The surface that this nanobody covers on ALG13, a UDP-N-acetylglucosamine transferase subunit from Aphidomorpha, combines a glycine-rich loop and the helix that follows it, a neighbouring threonine-bearing loop, and the largely hydrophobic face of a helix near the C-terminus. All structures and outcomes described here are computed, with no measured affinities behind them.

The target sequence, which may be one domain of the protein, is: MSTKSVFVTVGTTKFDELITSVTEDCVLEALKRKGYTSMTIQIGNGTFIIKPSNIVKISSYKFKSDIGLDMRNSDLVISHGGAGSIMQALDYGKPLLVVVNEKLMNNHQYELAEKLYKEKYLYYTTCKNLCNILENSDFSLLNSIKIDNSHKICKQIEYFFNV

The starting nanobody sequence is: EVQLVESGGGVVQPGGSLRLSCAASGFTISNYFLYWYRQAAGIERELIAAIFISGLTSYVDSVKGRFTISRDNSENTMYLQMNSLRAEDTGLYYCATGTSNSEELGPDYWGQGTLVTVSS

In silico complex, binder last:
Amino acid sequence: MSTKSVFVTVGTTKFDELITSVTEDCVLEALKRKGYTSMTIQIGNGTFIIKPSNIVKISSYKFKSDIGLDMRNSDLVISHGGAGSIMQALDYGKPLLVVVNEKLMNNHQYELAEKLYKEKYLYYTTCKNLCNILENSDFSLLNSIKIDNSHKICKQIEYFFNV
Amino acid sequence: EVQLVESGGGVVQPGGSLRLSCAASGFTISNYFLYWYRQAAGIERELIAAIFISGLTSYVDSVKGRFTISRDNSENTMYLQMNSLRAEDTGLYYCATGTSNSEELGPDYWGQGTLVTVSS
Repeated sequence: MSTKSVFVTVGTTKFDELITSVTEDCVLEALKRKGYTSMTIQIGNGTFIIKPSNIVKISSYKFKSDIGLDMRNSDLVISHGGAGSIMQALDYGKPLLVVVNEKLMNNHQYELAEKLYKEKYLYYTTCKNLCNILENSDFSLLNSIKIDNSHKICKQIEYFFNV
Repeated sequence: EVQLVESGGGVVQPGGSLRLSCAASGFTISNYFLYWYRQAAGIERELIAAIFISGLTSYVDSVKGRFTISRDNSENTMYLQMNSLRAEDTGLYYCATGTSNSEELGPDYWGQGTLVTVSS
């Protein structure tokens, strides 16, 4: 029986609040109760120094040329909500939790996350609510991109590209 | 340096076919989201076809069934096969790409475009 892993990404941004939040004991214990044993954190331009944990095995890095391999190998993606990260997670059929950066004045990432949440392709939250949503959400209920669903996802992308 | 070069545009009669090519250099196309956009005179560019990193494809309704997007990883080239062309397909056709590192929707890189004219 294989163990489950989490991939956390902030793309090229600095989102130390997310990095701090995902490494707090409440979040790590929630993930452990759901069967996750490891977490890989891509911290981007962040500067937070991650402490080791006895709850979930944590590894981290700032950048790789291809973070998609880490995403493809994961069982859950937690993302800052960059459009490319969302598209890639959905393309790979990964359960996706978007954590909105409330300090951004631009709401484009929030608009994309909200639209896809309404279509049941992802959950989204804030750093403050992260532990609660991980405890209480069933990620198996999310829609995935399959042959019969690919047209619907593409229609959502078409809508955003042409707006 | 990332470059995209479209070719294959031209003048064609209604009902005809064209195949557009988008030769890529400076990156490996299989790791990128790939798009075809179209721009008619006086209108904003519109996404008409996409191919995802996984190989899934998408089309706007107006071209579905007539156009086929594809890629050839060994030639590092994307294609748009356009069949049953109509006058409303006239426009400047762009290939474009995006990555998982994009923070906004839409392409990071664009070609210069190739003109398609459908007229009798």

Residues are numbered sequentially along each chain, not by an antibody scheme. In the starting model, the binder's CDR3 forms backbone hydrogen bonds with target Ala83, Gly84 and Ser85. From this loop, Glu103 reaches target Thr12, Thr13 and His80, while Leu105 lies against target Ala83, Leu112, Phe160 and Phe161. CDR2 gathers around target Asp91, Phe33 of CDR1 rests on target Met87 and Gln88, and framework residues cover the C-terminal helix. Each trial makes one or more replacements in the incumbent, the best binder design so far, and is compared with it.

Trial 1 changes threonine 99 to serine in CDR3, and the variant is predicted to bind much more tightly. Either residue only grazes target Gly84, so direct contact does not explain the gain. Elsewhere, binder Leu47 meets target Ile157, binder Phe52 trades target Cys154 for Ile153, and binder Ser58 gains a hydrogen bond to the backbone of target Ser150. Serine keeps the hydroxyl but lacks threonine's branching methyl group, which may let the loop, and with it the nanobody, settle more favourably. This variant becomes the incumbent.

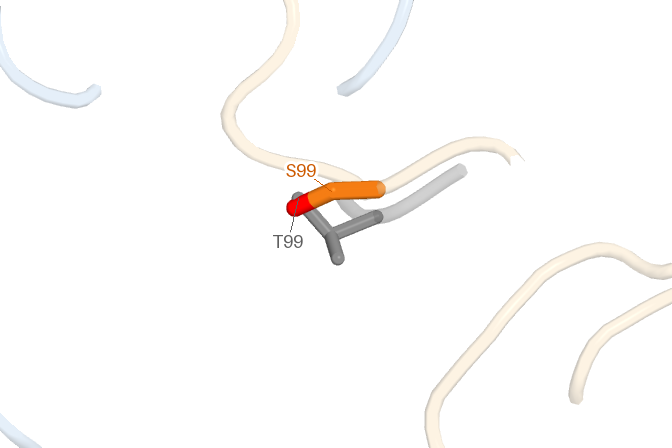
Threonine 99 to serine, with the old side chain in gray and the new in orange; target residues, blue in close-ups, are too distant to be drawn here. These views use one predicted model apiece and draw its polar contacts as dashes; the description keeps to bonds found in a majority of the models.

Trial 2 combines serine 54 to lysine in CDR2 with serine 102 to threonine in CDR3, and the result is much less likely to bind, by the model. In the incumbent, Ser54 hydrogen bonds to target Asp91 through both backbone and side chain, and Ser102 pairs its backbone with that of target Gly84. The variant cannot be placed reliably on the target. Lysine may be too long to reproduce the hydroxyl's bond, or threonine may crowd the backbone pairing, but the two effects cannot be separated.

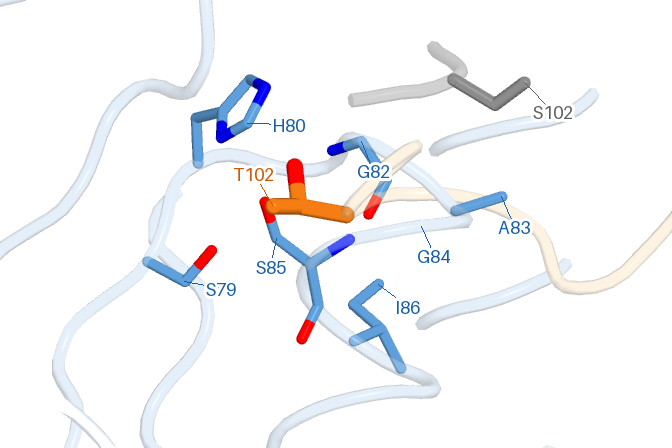
Serine 102 to threonine, with the variant laid onto the earlier design's pose, near target His80, Gly82, Ala83, Gly84 and Ser85.

In trial 3, isoleucine 53 to asparagine in CDR2 gives a design predicted to bind much more weakly. The backbone hydrogen bond to target Asp91 survives, and asparagine adds a contact with target Tyr92. Binder Leu47 gains target Glu158, while binder Phe52 and Asn101 lose target Ile145 and Thr12, respectively. These shifts do not clearly account for so large a drop; the hydrophobic isoleucine may help to hold CDR2 in shape.

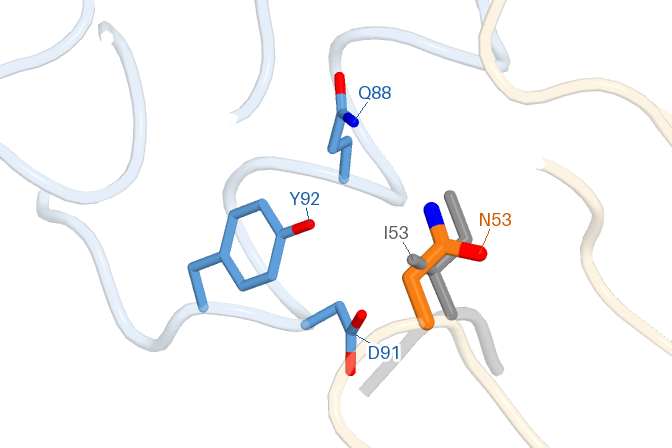
Isoleucine 53 to asparagine, beside target Gln88, Asp91 and Tyr92.

Trial 4 changes serine 99 to isoleucine, which by the model makes the nanobody much less likely to bind. Serine has only a marginal contact with target Gly84, and with isoleucine no dependable complex emerges. Isoleucine, like threonine, branches at its beta carbon, and both fare far worse than serine. This suggests that the conformation of CDR3 needs a small, unbranched residue here.

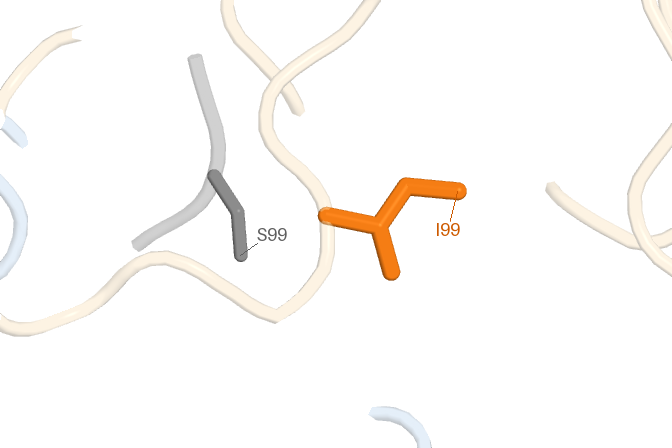
Serine 99 to isoleucine, with no target residue near enough to be drawn.

With glutamate 103 to threonine in CDR3, the variant of trial 5 is predicted to bind much more weakly. The incumbent's glutamate lies against target Thr13 and His80, hydrogen bonds to that histidine, and pairs its backbone with target Ala83. The variant's position on the target is too uncertain for contacts to be read. A short, branched side chain probably cannot reach the polar site that the carboxylate occupies.

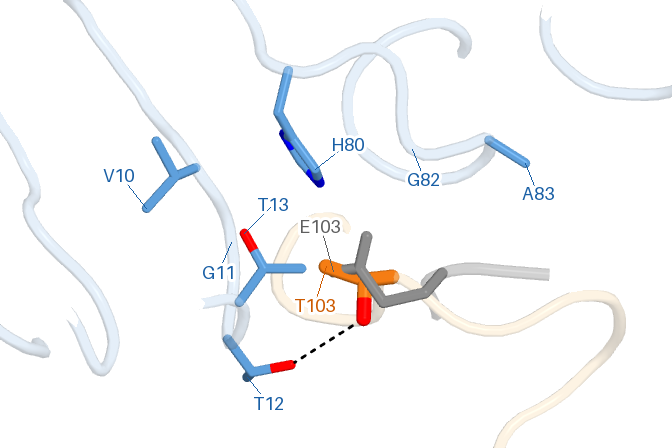
Glutamate 103 to threonine, with target residues including Thr12, Thr13, His80 and Ala83.

Trial 6 pairs isoleucine 53 to histidine in CDR2 with leucine 105 to tyrosine in CDR3. By the model, this design is much less likely to bind. Beforehand, the backbone of binder Ile53 bonds to target Asp91, and binder Leu105 sits among target Ala83, Leu112 and Phe160; afterwards, no trustworthy arrangement is found. Tyrosine may be too large or polar for that hydrophobic patch, and histidine may disturb CDR2, so either replacement could be responsible.

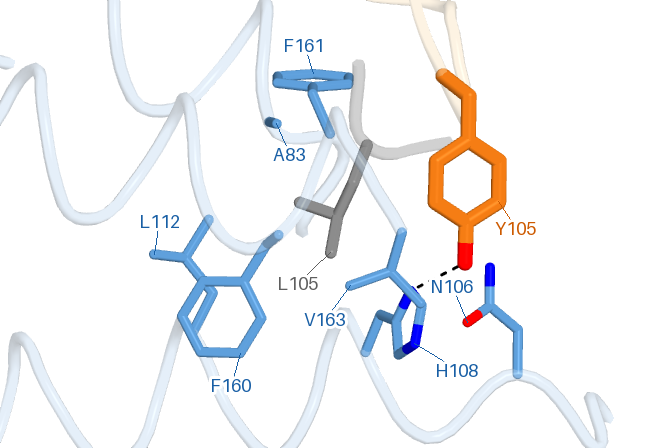
Leucine 105 to tyrosine, with target residues including Ala83, Leu112, Phe160 and Phe161.

Trial 7 introduces serine 54 to threonine in CDR2 and serine 100 to threonine in CDR3, and the design is predicted to bind more tightly. Binder Thr54 keeps the hydrogen bonds to target Asp91 and now also packs against Asp91 and Tyr92, as might be expected from adding a methyl group while retaining the hydroxyl. Binder Thr100 behaves as serine did, pairing with the backbone of target Ser85 and resting on Gln88. Binder Leu56 gains target Ile147, and binder Phe52 loses target Ile145. The new packing points toward position 54, but this trial isolates neither replacement. Both are carried forward alongside Ser99.

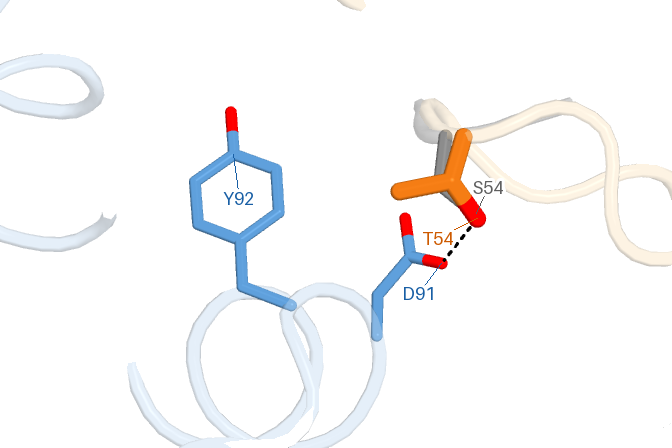
Serine 54 to threonine, next to target Asp91 and Tyr92.

Glycine 98 to methionine in CDR3, the replacement in trial 8, makes the nanobody more likely to bind, by the model. Glycine has no persistent contact with the target, whereas methionine lies against target Met87. Binder Ser102 also gains a backbone hydrogen bond with target Ala83, although binder Leu105 gives up target Met87 and Ile157. A long, flexible, nonpolar side chain plausibly fills space that glycine leaves empty. Met98 joins the incumbent.

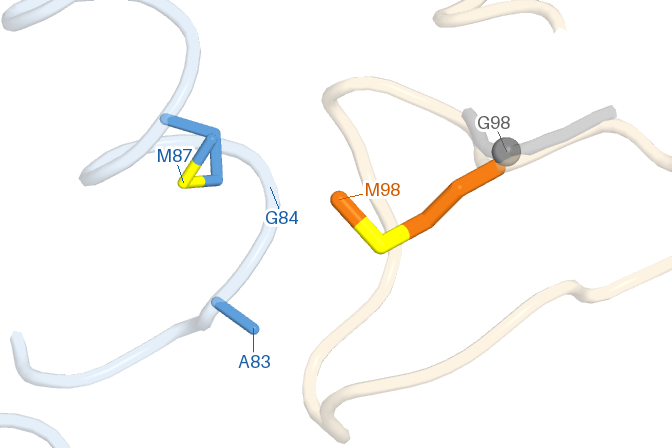
Glycine 98 to methionine, with target Ala83, Gly84 and Met87.

Trial 9 changes tyrosine 59 to threonine in CDR2, and predicted binding is about the same. Tyrosine only brushes target His151, and threonine is similarly peripheral to target His151 and Cys154. The aromatic ring appears to contribute little to the interface. The incumbent keeps Tyr59.

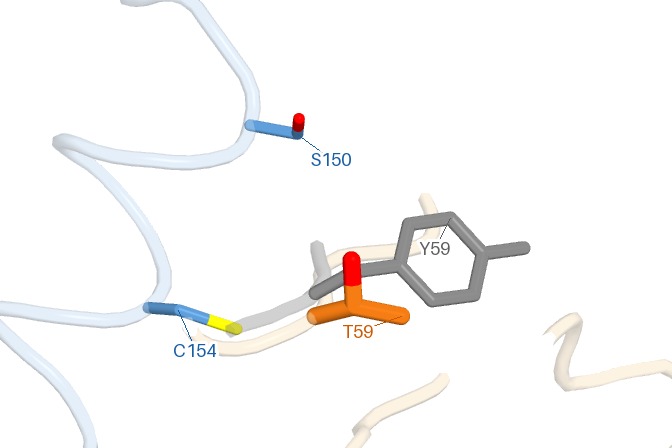
Tyrosine 59 to threonine, near target Ser150 and Cys154.

Trial 10 makes two CDR3 replacements, threonine 100 to serine and glutamate 104 to leucine, and the variant is predicted to bind more weakly. Binder Ser100 still touches target Gln88 but lacks the backbone hydrogen bond to target Ser85. Leucine, like the glutamate before it, hardly engages target Ala83, and it only skims Gln109. Binder Glu103 gains hydrogen bonds to target Thr12. The lost backbone pairing may matter, but serine made that bond in earlier designs, so the decline cannot be assigned to position 100 alone.

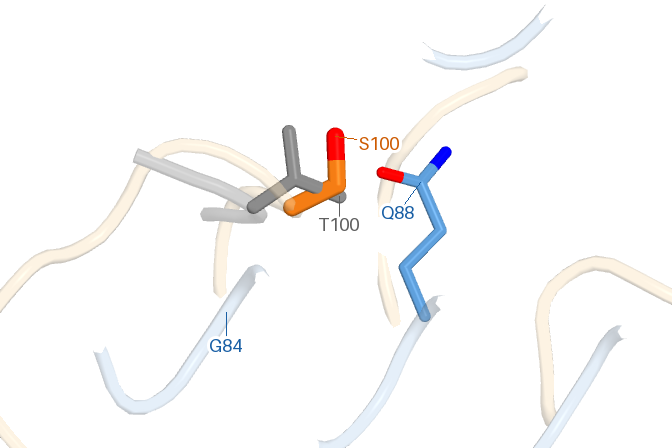
Threonine 100 to serine, with target Gly84 and Gln88.

In trial 11, glutamate 103 to tyrosine leaves the design less likely to bind, by the model. Tyrosine preserves the backbone hydrogen bonds to target Ala83 and Gln109, and extends the packing from target Thr13 and His80 to target Gly82, Leu104 and Gln109. Binder Met98 also gains target Ala83 and Phe161. However, glutamate's side-chain hydrogen bonds to target His80 and Gln109 disappear, suggesting that broader packing does not compensate for them at this polar site.

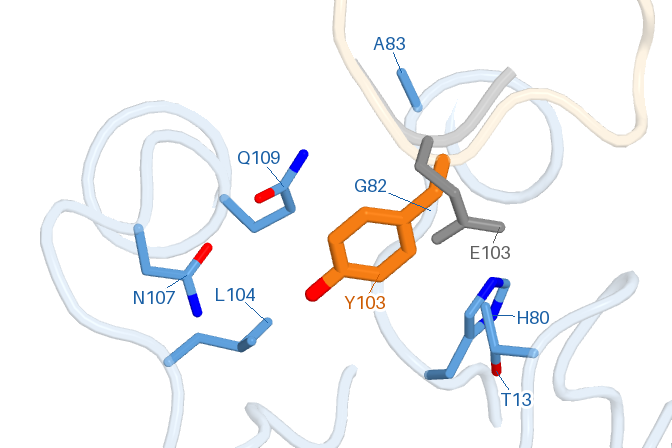
Glutamate 103 to tyrosine, with target residues including Thr13, His80, Gly82, Leu104 and Gln109.

Trial 12 changes methionine 98 to leucine, and the nanobody is predicted to bind more weakly. Where methionine rests against target Met87, leucine scarcely reaches it. Binder Trp110 gains target Val163, while binder Ser58 loses target Cys154. Since both side chains are hydrophobic and similar in volume, methionine's advantage probably lies in its length and flexibility, which would also explain its advantage over glycine.

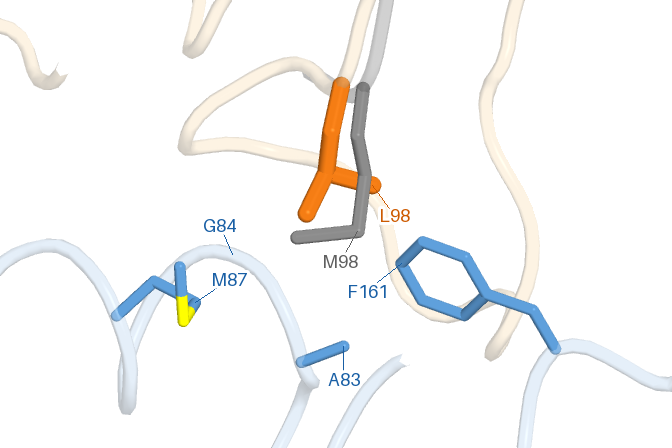
Methionine 98 to leucine, with target Ala83, Gly84, Met87 and Phe161.

The variant of trial 13, glutamate 103 to asparagine, is less likely to bind, by the model. Its backbone still bonds to target Ala83 and Gln109, but the side chain no longer packs against target Thr13 and His80 or hydrogen bonds to His80 and Gln109. Polarity alone thus seems insufficient. Taken with threonine and tyrosine, asparagine suggests that the site prefers glutamate's combination of reach and a charged hydrogen-bond acceptor.

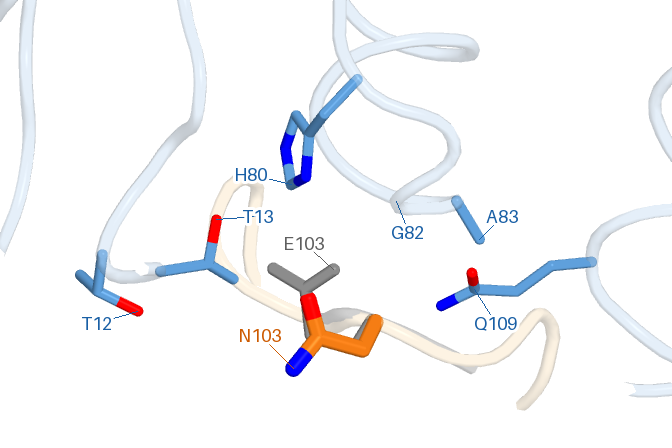
Glutamate 103 to asparagine, with target residues including Thr12, Thr13, His80 and Gln109.

Trial 14 changes asparagine 31 to glutamine in CDR1, giving a design predicted to bind about as tightly as the incumbent. Both amides make only glancing contact with target Ser65 and Asp66, so the extra methylene apparently finds nothing useful at this edge. Binder Met98 gains target Phe161 without evident benefit, and Asn31 is retained.

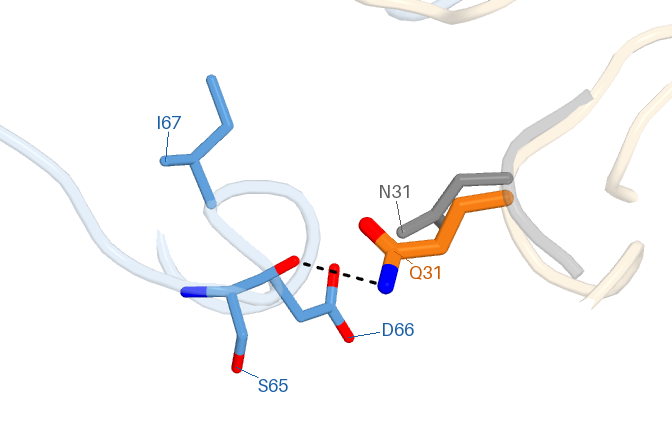
Asparagine 31 to glutamine, beside target Ser65, Asp66 and Ile67.

Trial 15 combines serine 102 to phenylalanine with leucine 105 to threonine, both in CDR3, and the result is predicted to bind much more weakly. Phenylalanine packs against target Ala83, Gly84 and Phe161, keeping serine's backbone bond to Gly84 but losing the one to Ala83. Threonine gives up leucine's contacts with target Ala83, Phe160 and Phe161 and merely skirts Asn162. Binder Val60, Met98 and Glu104 gain target His151, Phe161 and His108, respectively, while binder Ser58 loses target Cys154 and binder Glu103 loses its backbone bond to target Gln109. The bulky ring may displace the loop, and a small polar residue may suit the aromatic patch poorly, but their shares are unresolved.

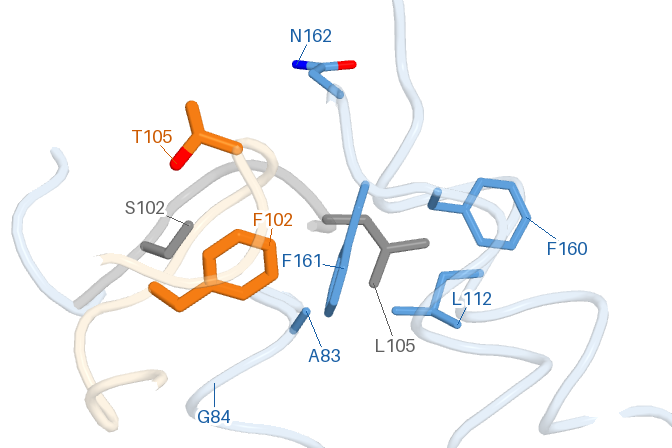
Serine 102 to phenylalanine and leucine 105 to threonine, with target Ala83, Gly84, Leu112, Phe160, Phe161 and Asn162.

In trial 16, glutamate 104 to valine in CDR3 leaves the modelled likelihood of binding essentially unchanged. Each residue has only slight contact with target Ala83, so the negative charge here seems dispensable, even though it directly neighbours the binder's sensitive Glu103. The replacement is not carried forward.

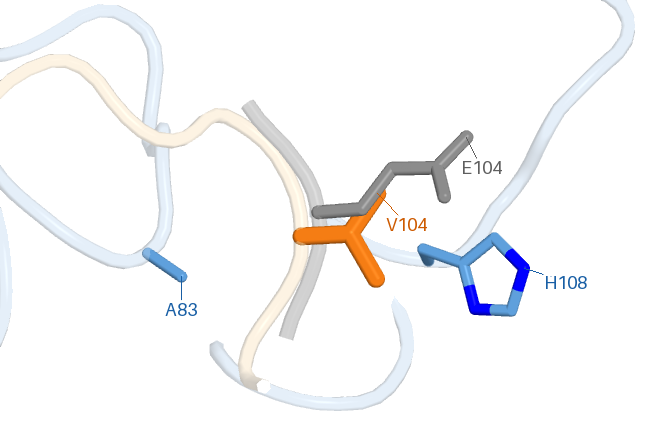
Glutamate 104 to valine, near target Ala83 and His108.

Trial 17 changes leucine 105 to valine, and the variant is about as likely to bind as the incumbent, by the model. Valine maintains the contacts with target Ala83, Phe160 and Phe161 and adds Leu112, while binder Met98 gains target Ala83. The hydrophobic patch appears to accept either aliphatic side chain, and the incumbent retains leucine.

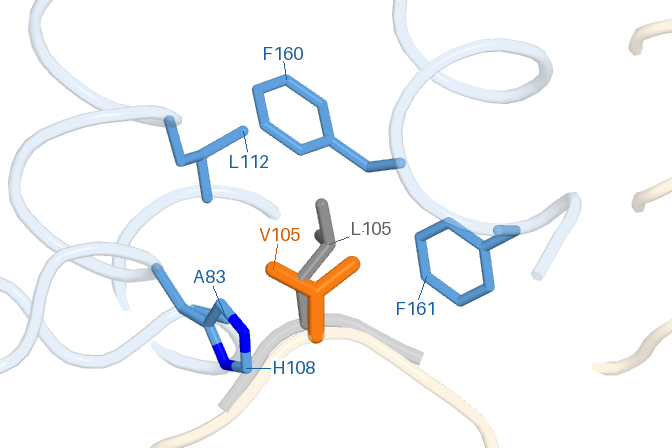
Leucine 105 to valine, with target Ala83, His108, Leu112, Phe160 and Phe161.

The best design overall is the incumbent from trial 8, which carries glycine 98 to methionine, threonine 99 to serine, serine 54 to threonine and serine 100 to threonine. It is predicted to bind much more tightly than the starting nanobody, and its interface is modelled with confidence.

Its sequence is: EVQLVESGGGVVQPGGSLRLSCAASGFTISNYFLYWYRQAAGIERELIAAIFITGLTSYVDSVKGRFTISRDNSENTMYLQMNSLRAEDTGLYYCATMSTNSEELGPDYWGQGTLVTVSS

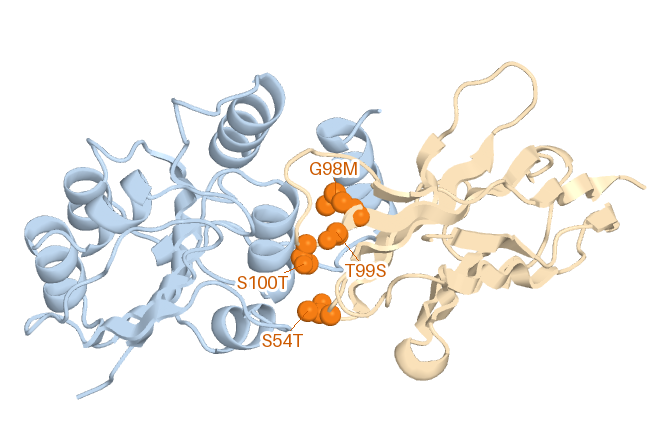
The whole final complex, with the target in pale blue, the binder in pale orange and the side chains that differ from the start as orange spheres.

Against this target, the predictions favor a CDR3 whose backbone pairs with target Ala83, Gly84 and Ser85, supported by glutamate at binder position 103 for target His80 and Gln109, methionine at 98 for target Met87, and leucine or valine at 105 for target Phe160 and Phe161. They favor small, unbranched serine at 99 despite its minimal contact. In CDR2 they favor isoleucine at 53 and a small hydroxyl-bearing residue at 54 facing target Asp91, with threonines at 54 and 100 supported as a pair. Binder Phe33, Leu47 and Phe52 supply further packing, though no trial varies them, and the replacements tried singly at 31, 59 and 104 make little difference. The predictions disfavor beta-branching at 99, asparagine at 53, glycine or leucine at 98, and loss of the carboxylate at 103. Lysine at 54, histidine at 53, residues larger than serine at 102, and tyrosine or threonine at 105 also warrant caution, although each is seen only together with another replacement.